The target was dihydrofolate reductase from Spirurina.

Target sequence: MLVVSFVEEKPPEMSMATLSLATPKLPMKIIVAMDTSLGIGKNGEVPWYLAGDLCRFRRLTTTTEDPAKQNAVLMGRRVWESIPEGKRPLNKRLNVVLSTTMAEPEDGSYLVARSFQGALDMLNGMSDKIETIWNIGGYRVYEEGLKSPQLYQMALTFVDGDFGADVVFPHVDMEKFVKLENGEDDLINVERGIRYRFETFQSLHYVG

Starting minibinder: MVTFVYTKDEAYFTDDDGKVILINKSKPAFSEKLGDNLYSFLFYDLNGKKEFFVYDEKDNELWYPFYR

Folding the sequences together gives this model.
């Protein structure tokens, strides 16, 4: 007498609640100004003085949609040290400095991360307080940002001219991005004979 | 402590003793008015080094360009 009993239970389903428990990752945005040759710096300094670009930088990096949150600014040590000592950390933003050797402040006024991914992991754990990660450079931090699946947008300033830069922005595969349209972008700005414009790009491959 | 002082005709920084350490005597003293509360300044120190920033009069803050 053969007793064949098989009732295959449904495989455990991954519920929608299980899917929604995936750890959220904060959007990262790059902000950078570059000349016609994609130059971003010369002799450890910015090669131009553009008040409108500085105002845009501050506005974008400090603005949040949620008034209970701030943005973070992520930078390398050389960028940190280029900010005058009395003027750092940049106010109204959580400053995160990438360095393997820099001491952490005792007062917690800024954070030190030992790797690029370590900085992202730290900030992702702060999603209740931090809205956006602004990658403000330099070269290596931009390069790491361009490789990251958390890259959401690039806010670019194009400065007309060749300013003799000794550092250029890393290679970008622009096929991975779409240009956004807004009312401020693409307008020609002129300051002291220097022409510049803003463009915003959104990653086609952002994973939040 | 460094104090920023400006008028229509001049802008300068002083140290704790009131000694001028950076000066701009352009007329107007700011390089550009950027809006209701925002002004740009270009200064020169004693060695001729340029110092550029934006002043937010509403919040009494200075914004500096920095290497990126």
């Amino acid at each position: 007498m053969l007793v064949v009993s098989f009732v295959e239970e449904k495989p455990p389903e991954m519920s929608m609640a299980t899917l929604s428990l995936a750890t959220p990752k904060l959007p990262m945005k790059i902000i950078v100004a570059m000349d016609t040759s994609l130059g971003i710096g010369k002799n450890g300094e910015v090669p131009w003085y553009l008040a409108g670009d500085l105002c845009r930088f501050r506005r974008l990096t400090t603005t949040t949609e949620d008034p209970a949150k701030q943005n973070a600014v992520l930078m390398g040590r050389r960028v940190w040290e280029s900010i005058p000592e009395g003027k750092r950390p940049l106010n109204k933003r959580l400053n995160v400095v990438l360095s393997t050797t820099m001491a952490e402040p005792e007062d917690g006024s800024y954070l030190v991360a030992r790797s690029f991914q370590g900085a992202l992991d730290m900030l992702n754990g702060m999603s209740d307080k931090i809205e956006t990660i602004w990658n403000i450079g330099g070269y290596r931090v931009y390069e790491e940002g361009l490789k990251s699946p958390q890259l959401y947008q690039m806010a670019l300033t194009f400065v007309d001219g060749d300013f003799g830069a000794d550092v250029v922005f890393p290679h970008v595969d622009m096929e991975k991005f779409v240009k956004l349209e807004n009312g401020e972008d693409d307008l020609i700005n002129v300051e002291r004979g220097i022409r510049y414009r803003f463009e915003t790009f959104q990653s086609l491959h952002y994973v939040g | 402590m460094v104090t920023f002082v400006y008028t229509k005709d001049e802008a300068y920084f002083t140290d704790d003793d009131g000694k001028v350490i950076l000066i701009n005597k352009s007329k107007p003293a700011f390089s550009e008015k950027l809006g209701d509360n925002l002004y740009s300044f270009l200064f020169y120190d004693l060695n001729g080094k340029k110092e550029f920033f934006v002043y937010d009069e509403k919040d009494n803050e200075l914004w500096y360009p920095f290497y990126r």

All structures here were predicted, and effects on binding were judged from their computed interface scores rather than measured.

The first candidate, L62A, was level with the starting design by the score, so the baseline stood. The binder's leucine only grazed target K87, as did the alanine, suggesting that the longer side chain had contributed little.

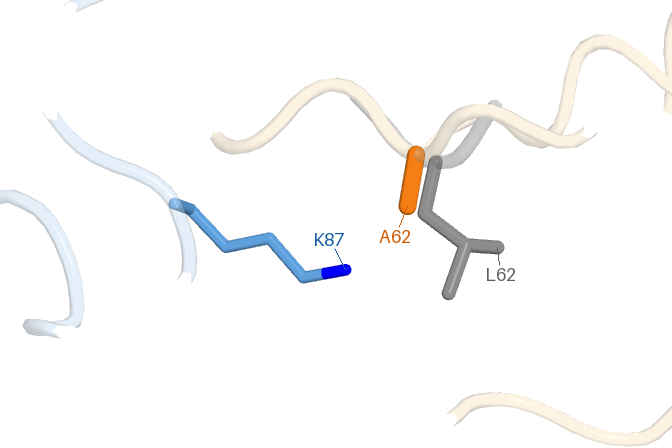
L62A beside target K87, with the old side chain gray, the new one orange and the target blue. Only one of the repeated predictions is pictured each time, with dashes for its possible hydrogen bonds; a bond that most other predictions lack is treated as absent in the text.

S40W was inferior to the baseline by the score. The binder's small serine lay just within reach of target A51, while the tryptophan could not be placed with confidence. It may have been too bulky, but that reading is tentative.

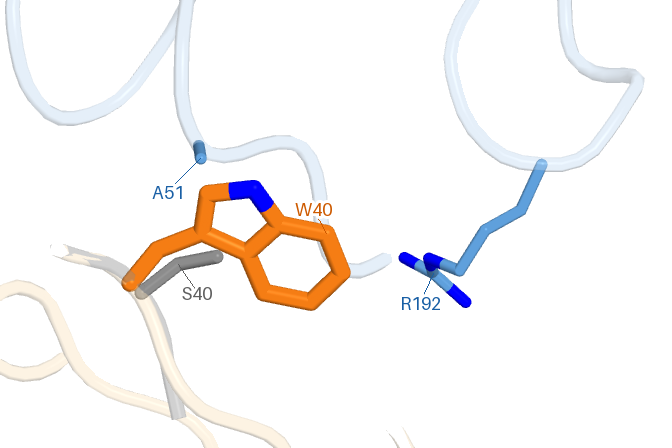
S40W with target A51 and R192.

With F66M, the score was about unchanged and the baseline stayed. The phenylalanine, on a binder loop, nestled among target F57, V79, S82, I83, L90 and I136. Methionine kept only F57, I83 and L90, while binder R68 gained contact with target Y142. This largely hydrophobic pocket seemed to tolerate a flexible, nonpolar substitute.

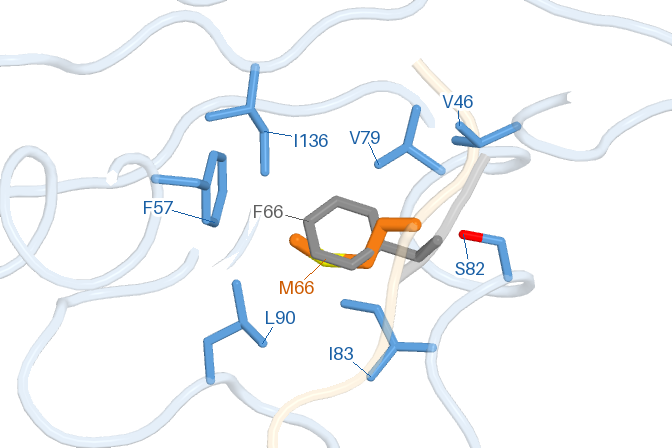
F66M among target V46, F57, V79, S82, I83, L90 and I136.

L42V also tied with the baseline and was not kept. The leucine, on a binder strand, rested against target Y49, whereas the shorter valine made no consistent contact. That touch was apparently dispensable at this stage.

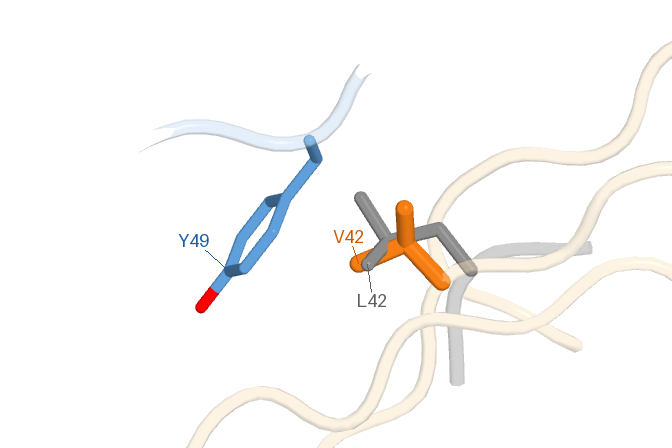
L42V near target Y49.

L62F proved superior by the score and became the baseline. Where leucine had only brushed target K87, phenylalanine settled against it. A lysine has a long hydrocarbon stem beneath its charge, and a broad ring can plausibly cover that surface better than leucine or alanine.

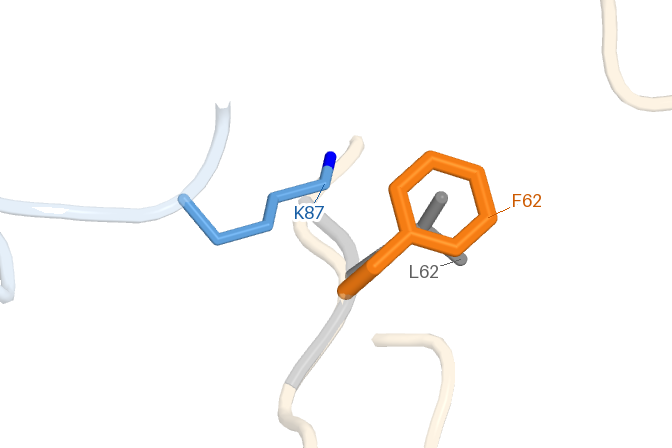
L62F beside target K87.

The next replacement, Y64F, was superior by the score and was carried forward alongside F62. Both rings lay against target P84 and K87, so removing the hydroxyl left this binder loop residue with the same partners. Elsewhere, binder D16 gained a salt bridge to target K87, binder L42 reached target R192, and target L54 gained contact with binder F52 while losing it with W63. The benefit may have come from a small shift in how the binder sat.

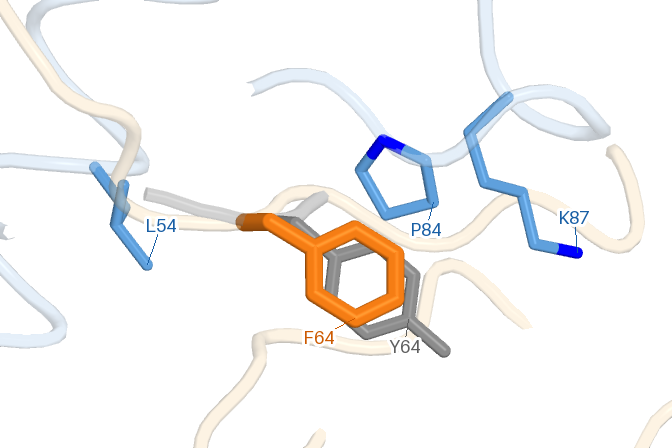
Y64F with target L54, P84 and K87.

D17L came out inferior by the score. Neither residue at this binder loop position engaged the target consistently, but neighboring D16 lost its salt bridge to target K87. Trading a charge for a hydrophobic group may have unsettled the loop.

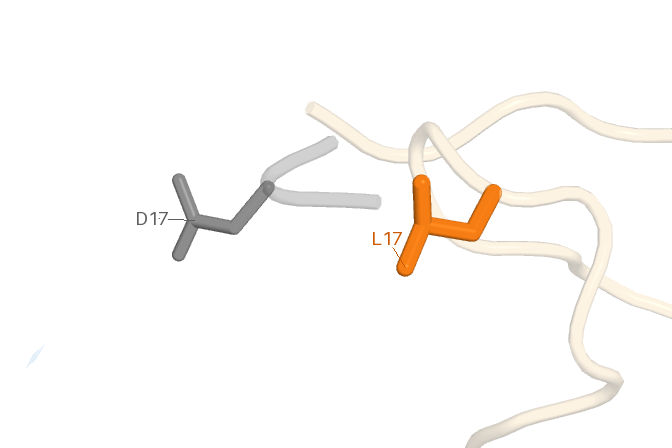
D17L, with the old binder overlaid on the new pose and no target residue near enough to show.

By the score, K50E was inferior to the baseline. Lysine and glutamate both leaned on target Y49 from their binder strand. Reversing the charge, however, undid the contacts that had arrived with Y64F, including the bridge from binder D16 to target K87. Binder L42 returned to target Y49, and binder W63 to target L54. The acid seemed to favor the earlier seating.

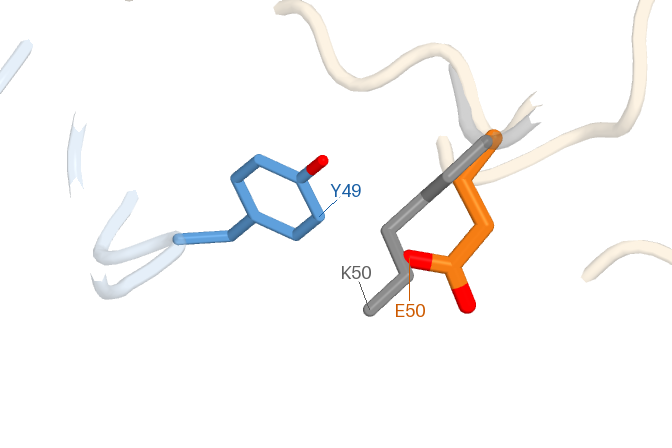
K50E against target Y49.

The candidate carrying D16P was inferior by the score. The binder's aspartate had paired with target K87, and proline made no lasting contact. Losing that charge pair was the simplest explanation, although proline could also have constrained the loop.

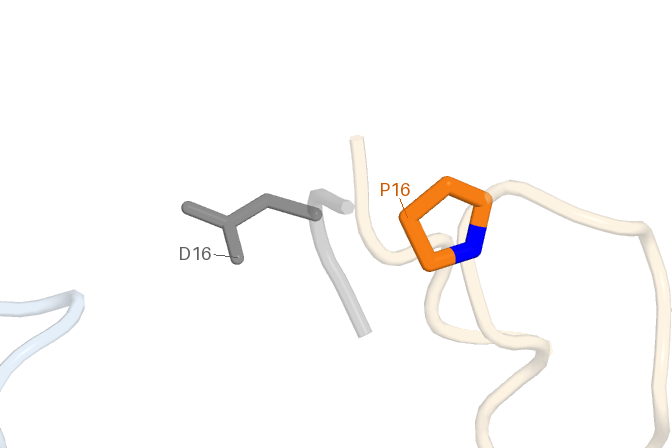
D16P, with the old binder overlaid on the new pose and no target residue near enough to show.

F30Y, on a binder strand, was also inferior by the score. Either ring lay against target R192, but with tyrosine present, binder L42 lost its contact with that arginine. The hydroxyl brought no new hydrogen bond to the target and may have disturbed the local fit.

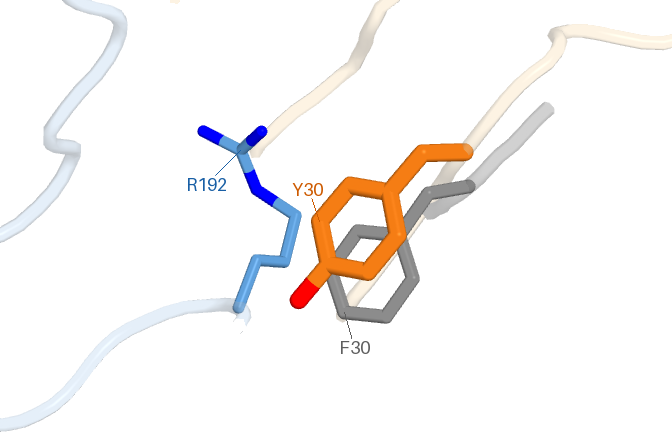
F30Y beside target R192.

F52Y was far inferior by the score. The binder's phenylalanine covered target Y49, L50, A51 and L54. Tyrosine kept Y49 and L54 and formed a hydrogen bond to the backbone of A51, but gave up its packing with L50 and A51. Binder E32 gained a salt bridge to target R192, while binder D16 and L42 lost their links to target K87 and R192, respectively. The new polar bonds apparently could not repay the disruption of a close nonpolar fit.

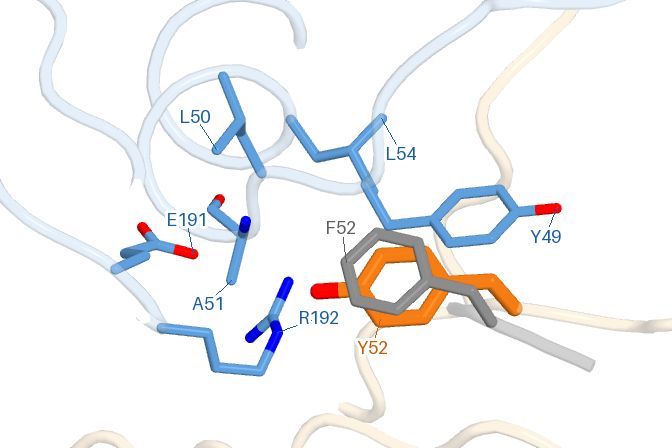
F52Y with target Y49, L50, A51, L54, E191 and R192.

For L38W, the result was far inferior by the score. The leucine, on a binder strand, just reached C55 on a target helix, and the tryptophan's position was too uncertain to interpret. Crowding was possible, but the contacts did not establish a cause.

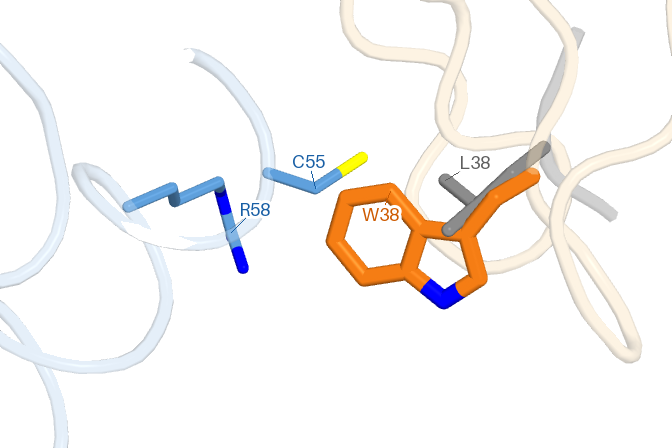
L38W near target C55 and R58.

E51Y was far superior by the score and joined F62 and F64 in the baseline. Neither glutamate nor tyrosine at this binder strand position had a consistent target partner, so direct contact did not explain the gain. Elsewhere, binder D15 formed a salt bridge with target K87, binder E32 formed one with target R192, and binder L42 moved from R192 to target Y49. Binder D59 lost its bridge to target K92, and binder E61 its hydrogen bond to target N91. Tyrosine suits β-strands, so it may have steadied the binder's sheet.

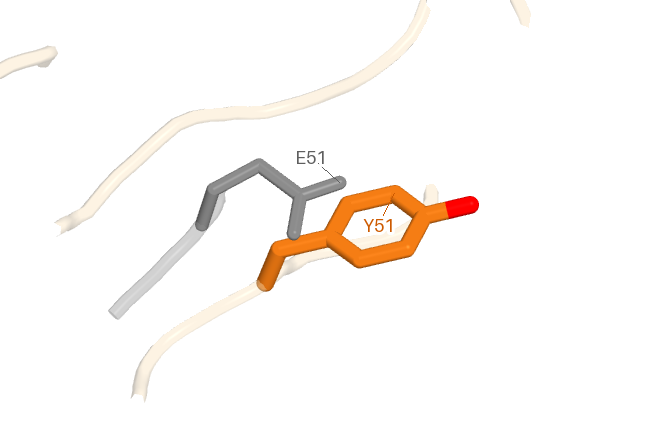
E51Y, with no target residue near enough to show.

V54L left the design far inferior by the score. Valine and leucine on this binder strand both met the target helix at A51, L54 and C55, but binder L34 lost its contact with target A51. The extra carbon may have wedged the two surfaces apart.

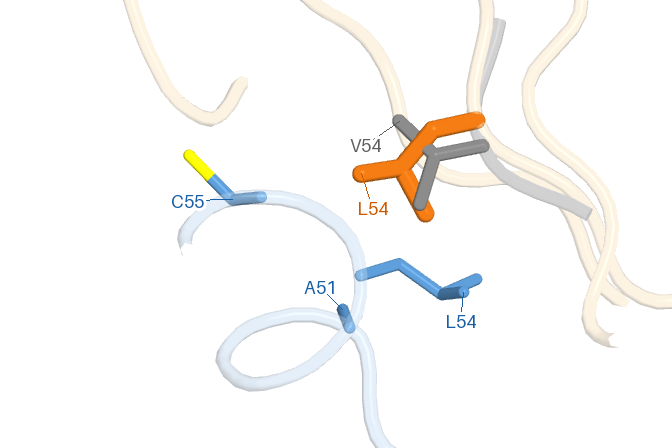
V54L against target A51, L54 and C55.

S40M was likewise far inferior to the baseline by the score. Methionine pressed against target A51, which serine had only skimmed. Binder D59 and E61 formed salt bridges to target K92, and E61 regained its hydrogen bond to target N91. Meanwhile, binder D15 and D16 lost their bridges to target K87, and binder E32 its bridge to target R192. Together with S40W, this suggested that a large side chain here pushed the binder out of its preferred seating.

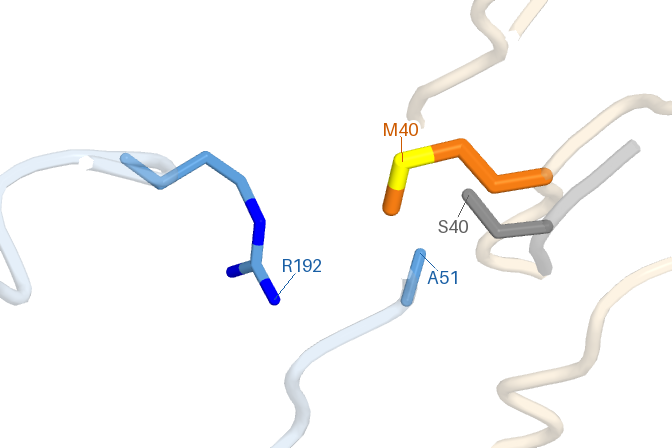
S40M with target A51 and R192.

The best design combined E51Y, L62F and Y64F. It was far superior to the starting design by the score, and its interface was predicted with confidence.

Final minibinder: MVTFVYTKDEAYFTDDDGKVILINKSKPAFSEKLGDNLYSFLFYDLNGKKYFFVYDEKDNEFWFPFYR

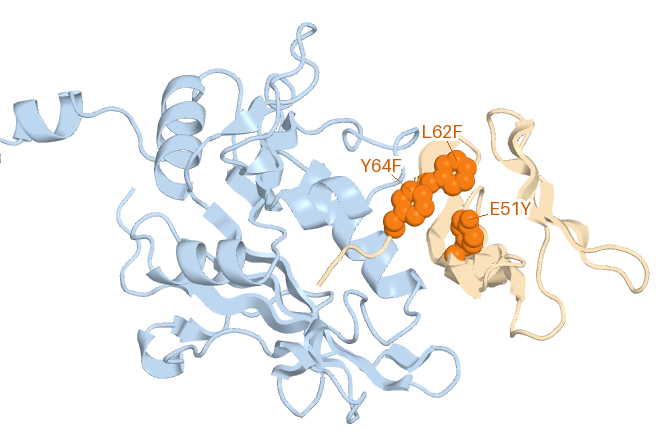
The final complex, with the target pale blue, the binder pale orange and the side chains changed from the start as orange spheres.

For this target, the predictions favor a snug nonpolar face against Y49, L50, A51, L54 and C55, supplied by binder F52 and V54 and flanked by L34 and W63. They also favor phenylalanines at binder positions 62 and 64 against target K87, with the latter reaching P84 too. Binder position 66 filled the pocket around target F57, I83 and L90, where phenylalanine and methionine fared alike.

Around that core, the best model paired binder acids with target bases: D15 and D16 with K87, E32 with R192, and E61 with R58 and R93. Lysine was preferred to glutamate at binder position 50, where it ultimately bridged to target E45, and tyrosine was preferred at binder position 51 despite making no consistent contact.

The predictions argue against extra bulk at binder positions 38, 40 and 54, added hydroxyls at 30 and 52, and nonpolar substitutes for the loop aspartates at 16 and 17. Here, gaining a contact often counted for less than preserving the surrounding fit.